Scientist: The antibody covers a surface of a Dysgonomonas cupin domain-containing protein that spans hydrophobic strands, polar loops and a charged helix.

Target: MDKISSKPFFISNQEPVYTIDKGVTRQFIGYTNDLMTVKVMFEKGAIGYLHKHVHTQSAYIAAGKFEVMINGETKVLIAGDGFLAESNIEHGVVCLESGIIIDTFTPIRKDFYETIKE

Starting Fv: VH: QVQLQQSGAELARPGASVKLSCKASGYDFEYYEMSWVKQRTGQGLEWIGENYAYNGVTYHNEKFRGKATLTADKSSSTAYVQLSSLTSEDSAVYFCAREKPGKGLKYWGQGTLVTVSA VL: DVLMTQTPLSLPVSLGDQASISCRSSQSHTNIFRKNILEWYLQKPGQSPKLLIYKLSNRASGVPDRFSGSGSGTDFTLKISRVEAEDLGVYYCFQPGPSTNTFGGGTKLEIK

Structure prediction before any mutation:
């Protein structure tokens, strides 16, 4: 198992922005093998489609307004709100007003990390 | 290089059980799901299920509930499928496959032939 | 349970022909949260399946641009613009997802 560690500081205007999907971009805030935190930027109408993963995900709405589905139940969340997606719980988001979600995963999202090498 | 090396052919009698292995190399085994796929001779592909070595969580195609048990051993980087209560319907080639995350089942083992005969 | 119906079951061609393979899902999108995605695989005789297309229309690494995928709703198509000998084999569609993960029945692409 390779040791993975990002640098200790995240300076948002200096870090790469990765396109994820239409109207969805990501920046890597920090990570090790044990966890990863990313900043995800959504345009109004952009969709984080339903998916699941082994990683436990804690999400914080830093800006904007989102309709969030967790295991079939939906709620509208605004800045200051958050959600928890435990291991393999299906979840997705629809961006209602342009915004930012801060996602932390444990363990590291290796699939996201692999996009950095490119 | 990602490689998936499957165990050798199995010959079994009806009612027995067999356990097939898929040894992974070239990646961090526990951080990626392993899928299993069945193919009867001259027939199509059937997705059996997937296992996450990190926390042991599995998902099964409902058709294979009770037939196939998916496990993994992190220390040996090996995924397993155990087939129970064998019948002639279980005679098939069984593949393991690993997803390249977000990009389908990119990596496949060579397949293991299981023959169930009286 | 999702069913993936492929047509035709067998598609005889001459080398250089255009080929088109259809896949239909029994499940349609019923809410805005679900993405319409599909994968295509090629299995040559005696070999493991090989990924060709993911997320409906993206070619996997190393797949020639003569392969293209498309579709909407429940209807999906794989096209091969100029069939080469290496393209012969059985093609499978696959709909991934938490409640789907189903292969189609296969379409054999073979020489006339």
């Amino acid at each position: 198992m390779d040791k993975i560690s990002s640098k200790p500081f995240f300076i948002s205007n200096q870090e790469p922005v990765y396109t994820i999907d239409k109207g969805v971009t990501r920046q890597f805030i920090g990570y090790t093998n044990d966890l990863m935190t990313v900043k995800v930027m959504f345009e109004k109408g952009a969709i984080g489609y339903l998916h699941k993963h082994v990683h436990t995900q804690s999400a914080y709405i830093a800006a904007g307004k989102f309709e969030v589905m967790i295991n079939g139940e939906t709620k509208v969340l605004i800045a200051g709100d958050g959600f928890l997606a435990e291991s393999n719980i299906e979840h997705g988001v629809v961006c209602l007003e342009s915004g930012i979600i801060i996602d932390t995963f444990t363990p590291i999202r290796k699939d996201f990390y692999e996009t950095i090498k490119e | 290089q990602v490689q998936l090396q499957q165990s050798g052919a199995e010959l079994a009698r009806p009612g027995a059980s067999v356990k097939l292995s898929c040894k992974a190399s070239g990646y961090d085994f526990e951080y990626y799901e392993m899928s299993w796929v069945k193919q009867r001779t001259g027939q199509g592909l059937e997705w059996i299920g997937e296992n996450y070595a990190y926390n042991g969580v599995t998902y099964h195609n409902e058709k294979f509930r009770g037939k196939a048990t998916l496990t993994a051993d992190k220390s040996s980087s090996t995924a397993y499928v155990q087939l129970s209560s064998l019948t002639s319907e279980d005679s098939a080639v069984y593949f393991c496959a690993r997803e390249k995350p977000g990009k389908g089942l990119k990596y496949w083992g060579q397949g293991t032939l299981v023959t169930v005969s009286a | 349970d999702v069913l993936m119906t492929q047509t035709p079951l067998s598609l005889p061609v001459s080398l250089g022909d255009q080929a088109s393979i259809s896949c239909r899902s029994s499940q349609s999108h019923t809410n805005i949260f679900r993405k319409n995605i599909l994968e295509w695989y090629l299995q040559k005789p005696g070999q493991s399946p090989k990924l060709l297309i993911y997320k409906l229309s993206n070619r996997a690494s190393g797949v020639p641009d003569r392969f293209s995928g498309s579709g909407s709703g429940t209807d999906f198509t794989l096209k091969i613009s100029r069939v080469e000998a290496e393209d012969l084999g059985v093609y499978y569609c696959f709909q991934p997802g938490p409640s789907t993960n189903t292969f189609g029945g296969g379409t054999k692409l073979e020489i006339k």

Colleague: All structures and binding outcomes here are computed, with none tested experimentally. Numbering is sequential along each chain.

Scientist: Round one tries heavy-chain D28Y and N55H with light-chain F33Y. D28 pairs with target K110, N55 grazes target V54, and F33 nestles among target L50, M69 and V94.

Colleague: A large predicted loss, with no reliable pose. Removing the salt bridge or burying a hydroxyl might be responsible.

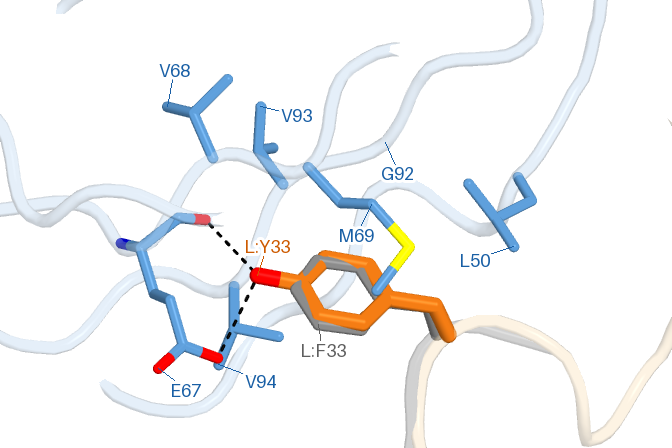
Light-chain F33Y near target L50, M69 and V94, with the old side chain gray, the new orange and target residues blue. These views use one predicted model apiece and draw its polar contacts as dashes; some don't hold up in repeat predictions, and the text doesn't count them.

Scientist: What about heavy-chain Y52V and P101K with light-chain F33E? Y52 touches target V54, P101 meets target D111, and F33 covers that hydrophobic patch.

Colleague: Again the predicted loss is large and the placement uncertain. A charge among hydrophobic residues is plausibly costly.

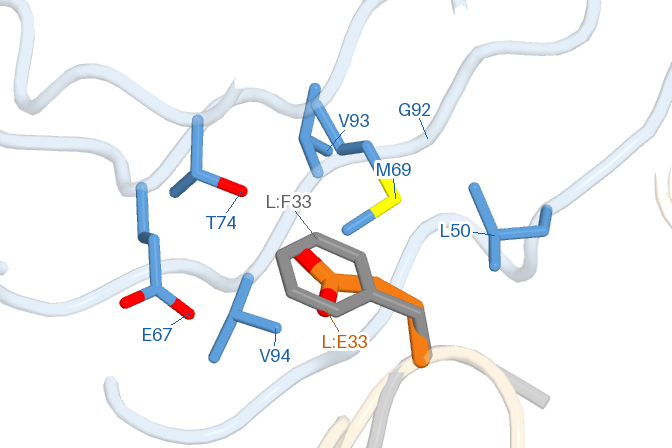
Light-chain F33E near target L50, E67 and V94.

Scientist: Next come heavy-chain Y32W and light-chain K35L and P98H. Y32 contacts target K110, K35 pairs with target D21, and P98 rests against target K52 and E90.

Colleague: Predicted binding is about unchanged. W32 adds target D111 and E114, perhaps offsetting the lost salt bridge and H98's fainter contacts.

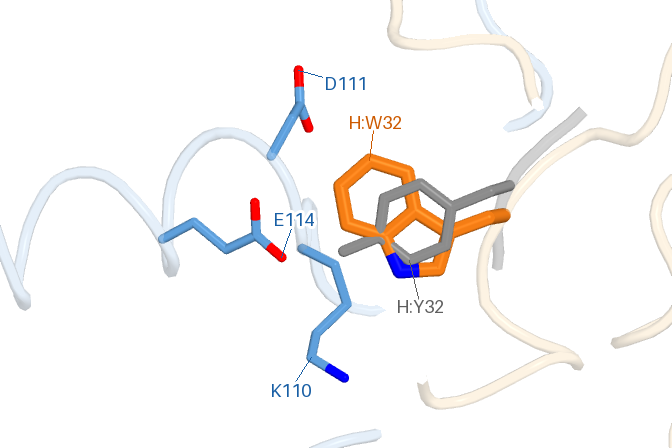
Heavy-chain Y32W near target K110, D111 and E114.

Scientist: And heavy-chain E50R and Y59L with light-chain R34L? E50 has no steady partner, Y59 hydrogen-bonds to target N88's backbone, and R34 pairs with target E90.

Colleague: They bring a large predicted loss. No dependable pose emerges, possibly because leucines cannot make either polar link.

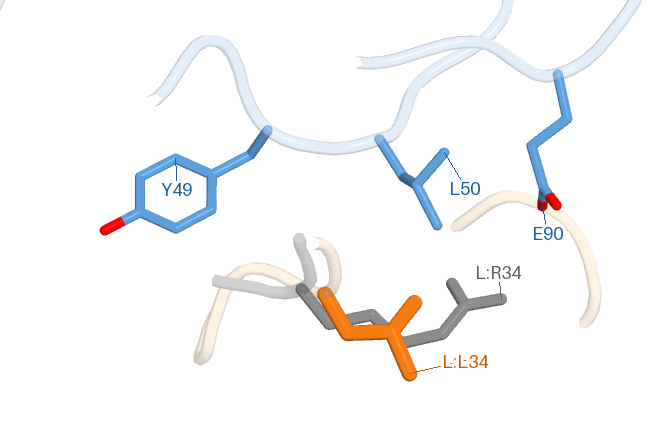
Light-chain R34L near target Y49, L50 and E90.

Scientist: Heavy-chain Y32W returns, beside target K110, with heavy-chain V57N and light-chain F33L. V57 skims target S87, while F33 covers the hydrophobic patch.

Colleague: The prediction stays level. W32 reaches further and N57 hydrogen-bonds to target S87, which may compensate for L33 covering less surface.

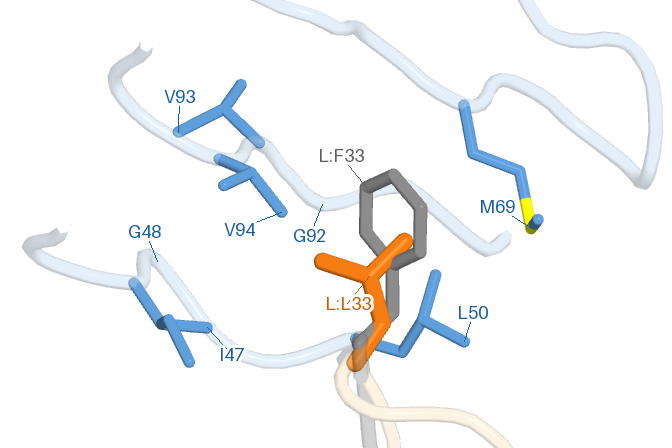
Light-chain F33L near target L50, M69 and V94.

Scientist: How do heavy-chain Y59T and light-chain R34G and K35N fare? The originals bond to target N88, E90 and D21, respectively.

Colleague: A loss is predicted, without a trustworthy pose. Giving up both salt bridges probably contributes.

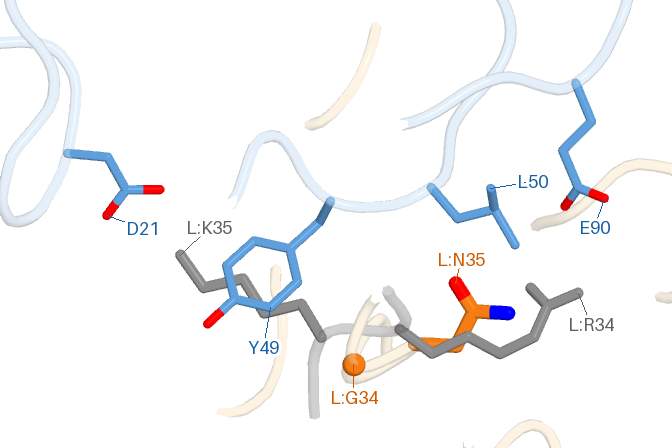
Light-chain R34G and K35N near target D21 and E90.

Scientist: Round seven combines heavy-chain Y52V with light-chain N31Y and I32F. Y52 meets target V54, N31 brushes target L50, and I32 touches target I47 and V94.

Colleague: Another predicted loss. The placement is too uncertain for contacts to explain it.

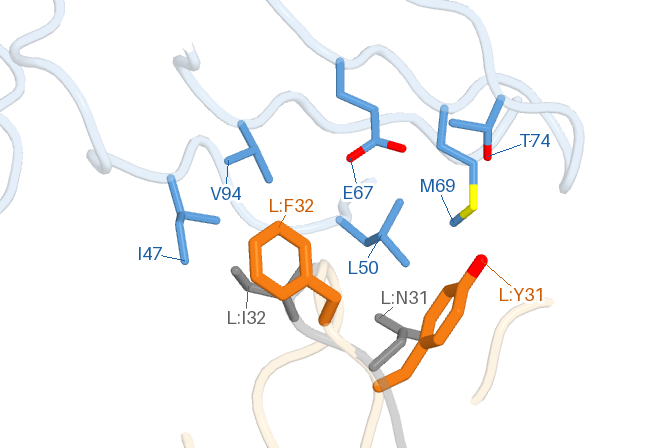
Light-chain I32F and N31Y near target I47, L50 and V94.

Scientist: What of light-chain I32R, K35R and P98R? I32 lies against target I47 and V94, K35 pairs with target D21, and P98 contacts target K52 and E90.

Colleague: A predicted gain, so all three enter the best design so far. R32 forms a salt bridge with target E67, R35 keeps the one with target D21, and R98 hydrogen-bonds to target N88. Arginine's long reach probably suits these polar partners, though no swap is isolated.

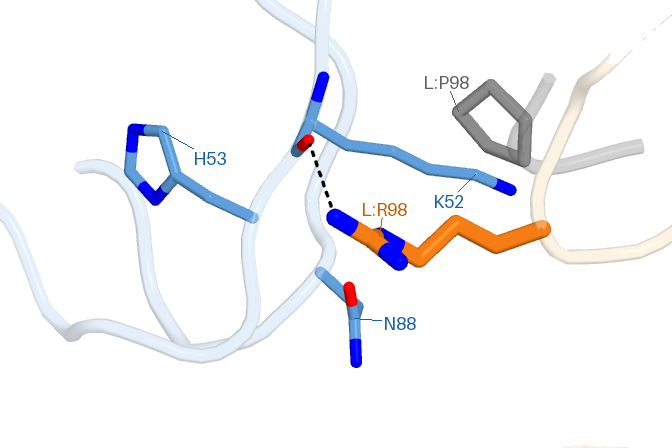
Light-chain P98R near target K52 and N88, with the old binder laid onto the new pose.

Scientist: From there, what about heavy-chain P101E with light-chain R32I and R98S? The current residues engage target D111, E67 and N88, respectively.

Colleague: The predicted loss is large. Both arginines' polar bonds vanish, as does light-chain R35's salt bridge. E101 also approaches target E118, suggesting repulsion.

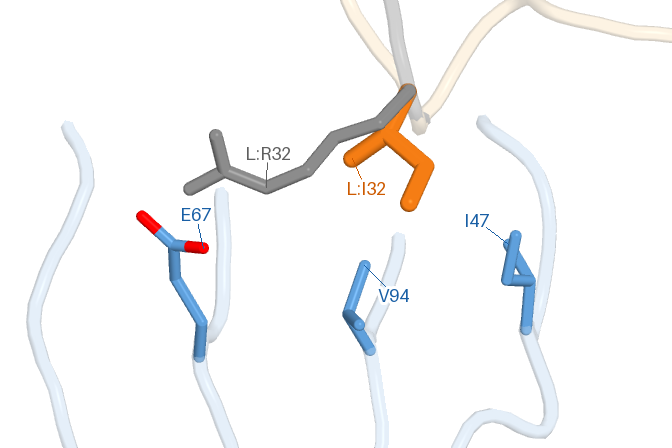
Light-chain R32I near target I47, E67 and V94.

Scientist: Next are heavy-chain Y31T and E33S with light-chain R32K. Y31 lies across target P107, I108 and K110, E33 touches target V54, and R32 pairs with target E67.

Colleague: That gives a predicted loss. K32 preserves the salt bridge, but the pose shifts, T31 meets only target D111, and S33 loses steady contact. The smaller heavy-chain residues may give less support.

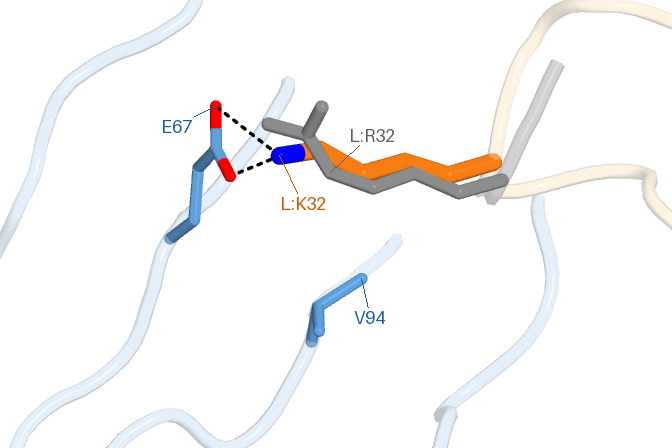
Light-chain R32K near target E67 and V94.

Scientist: And heavy-chain Y52D and Y59F with light-chain R34F? Y52 contacts target V54, H55 and P107, Y59 now lacks a steady partner, and R34 pairs with target E90.

Colleague: A large loss is predicted, with no convincing pose. Aspartate probably suits those hydrophobic side chains poorly, and phenylalanine cannot replace a salt bridge.

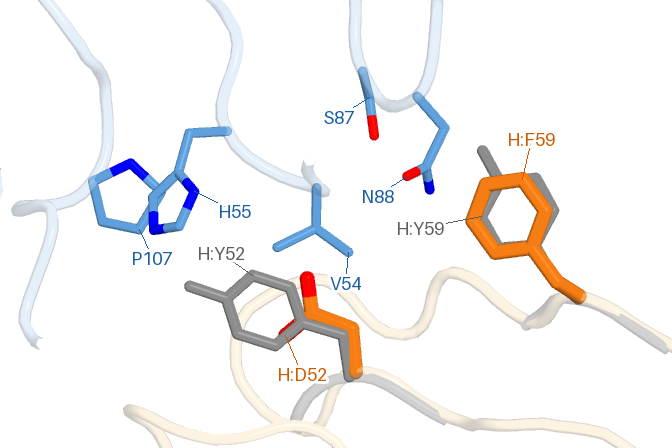
Heavy-chain Y52D and Y59F near target V54, N88 and P107, with the variant laid onto the earlier design's pose.

Scientist: Round twelve tries heavy-chain Y31G and Y59R with light-chain F33Q. Y31 spans target P107, I108 and K110, Y59 remains unengaged, and F33 covers the hydrophobic patch.

Colleague: The result is a predicted loss. G31 hardly reaches the target, and R59 sits near the like-charged target K52. Q33 retains a backbone hydrogen bond to target L50 but covers less. Reduced packing and repulsion could both matter.

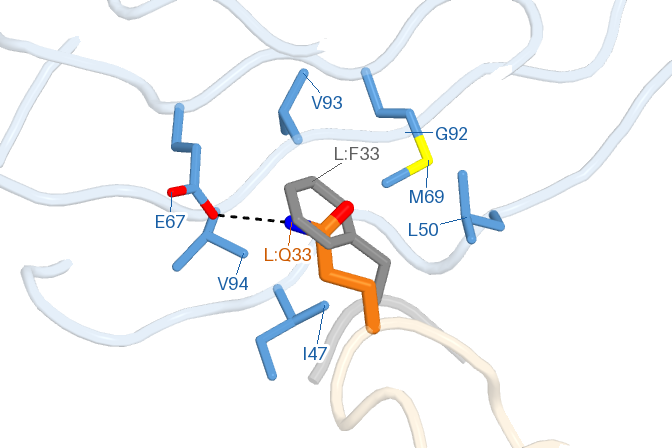
Light-chain F33Q near target L50, M69 and V94.

Scientist: What about heavy-chain Y52F and Y59S with light-chain F33W? Y52 hydrogen-bonds to target H55, Y59 has no stable contact, and F33 sits on the same patch.

Colleague: A predicted gain, and these swaps join the best design so far. W33 extends to target V68 and T74, and S59 hydrogen-bonds to target N88. F52 loses its hydrogen bond but stays against target V54 and P107. Broader packing and the new bond may share the credit.

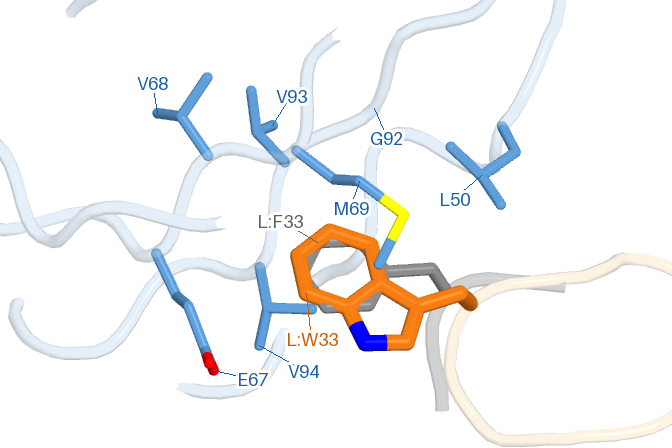
Light-chain F33W near target L50, V68, M69 and V94.

Scientist: Then heavy-chain Y31I, Y54R and V57R? Y31 touches target N33, P107, I108 and K110, Y54 hydrogen-bonds to target D34, and V57 meets target S87.

Colleague: Together they cause a large predicted loss. R57 bonds to target S87's backbone, but I31 covers less, R54 drops the hydrogen bond, and heavy-chain D28 loses its salt bridge. The tyrosines may help seat this region.

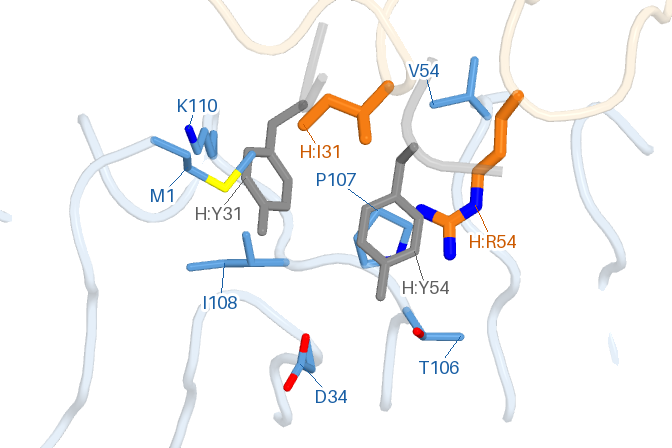
Heavy-chain Y31I and Y54R near target D34, P107 and K110.

Scientist: How about heavy-chain Y31N and F52L with light-chain R35L? Both rings rest on target P107, and R35 pairs with target D21.

Colleague: Here too, a large predicted loss. N31 makes only glancing contact, L52 keeps its partners, and L35 forfeits the salt bridge. Since round three tolerated L35, the missing rings may matter more.

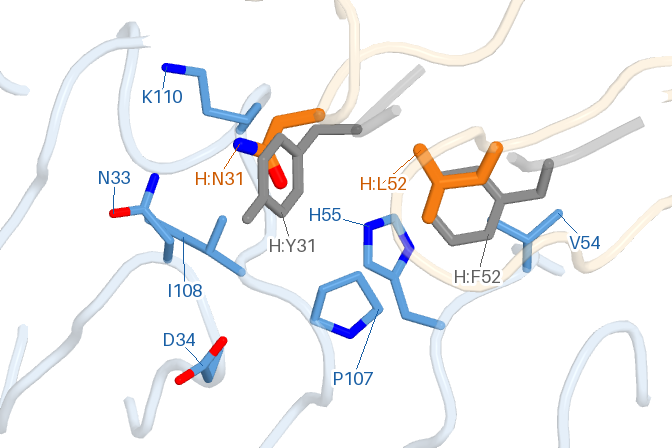
Heavy-chain Y31N and F52L near target V54, P107 and K110.

Scientist: And heavy-chain Y54L and V57L with light-chain R35Y? The existing residues engage target D34, S87 and D21, respectively.

Colleague: The predictions show a large loss. L54 retains target P107, L57 only brushes the surface, and Y35 lies against target Y49 and L50. That packing apparently cannot replace the lost hydrogen bond and salt bridge.

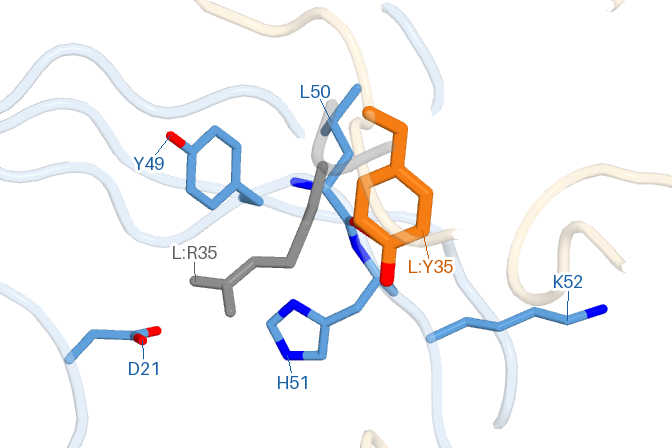
Light-chain R35Y near target D21, Y49 and L50.

Scientist: Which design comes out best overall?

Colleague: Round thirteen's, carrying heavy-chain Y52F and Y59S with light-chain I32R, F33W, K35R and P98R. Its predicted gain over the start is large, with moderate confidence in the interface.

Final Fv: VH: QVQLQQSGAELARPGASVKLSCKASGYDFEYYEMSWVKQRTGQGLEWIGENFAYNGVTSHNEKFRGKATLTADKSSSTAYVQLSSLTSEDSAVYFCAREKPGKGLKYWGQGTLVTVSA VL: DVLMTQTPLSLPVSLGDQASISCRSSQSHTNRWRRNILEWYLQKPGQSPKLLIYKLSNRASGVPDRFSGSGSGTDFTLKISRVEAEDLGVYYCFQPGRSTNTFGGGTKLEIK

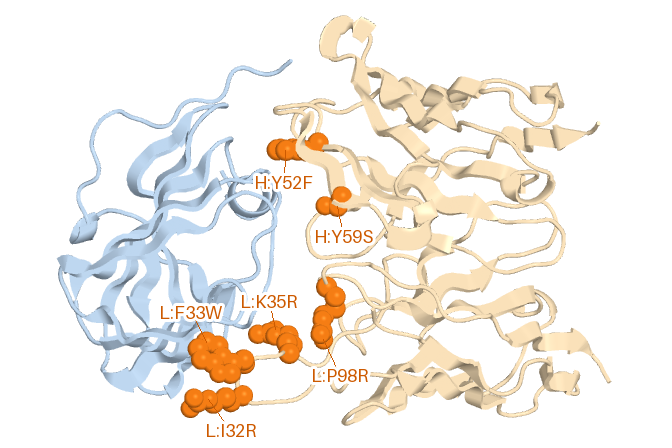
The final complex, target pale blue and binder pale orange, with side chains that differ from the start as orange spheres.

Scientist: So what does this target want from a binder?

Colleague: Swaps came in groups, so individual preferences are inferred. The predictions favor a large hydrophobic ring, light-chain W33, on the patch around target L50, M69 and V94. Beside it, positive light-chain R32, R34 and R35 meet target E67, E90 and D21.

They also favor aromatic heavy-chain Y31, F52 and Y54 around target P107, acidic heavy-chain D28 facing target K110, and small, polar heavy-chain S59 beside target N88. They disfavor shrinking those rings, putting polar groups on the hydrophobic patch, shedding several polar bonds together, and placing like charges near target K52 or E118.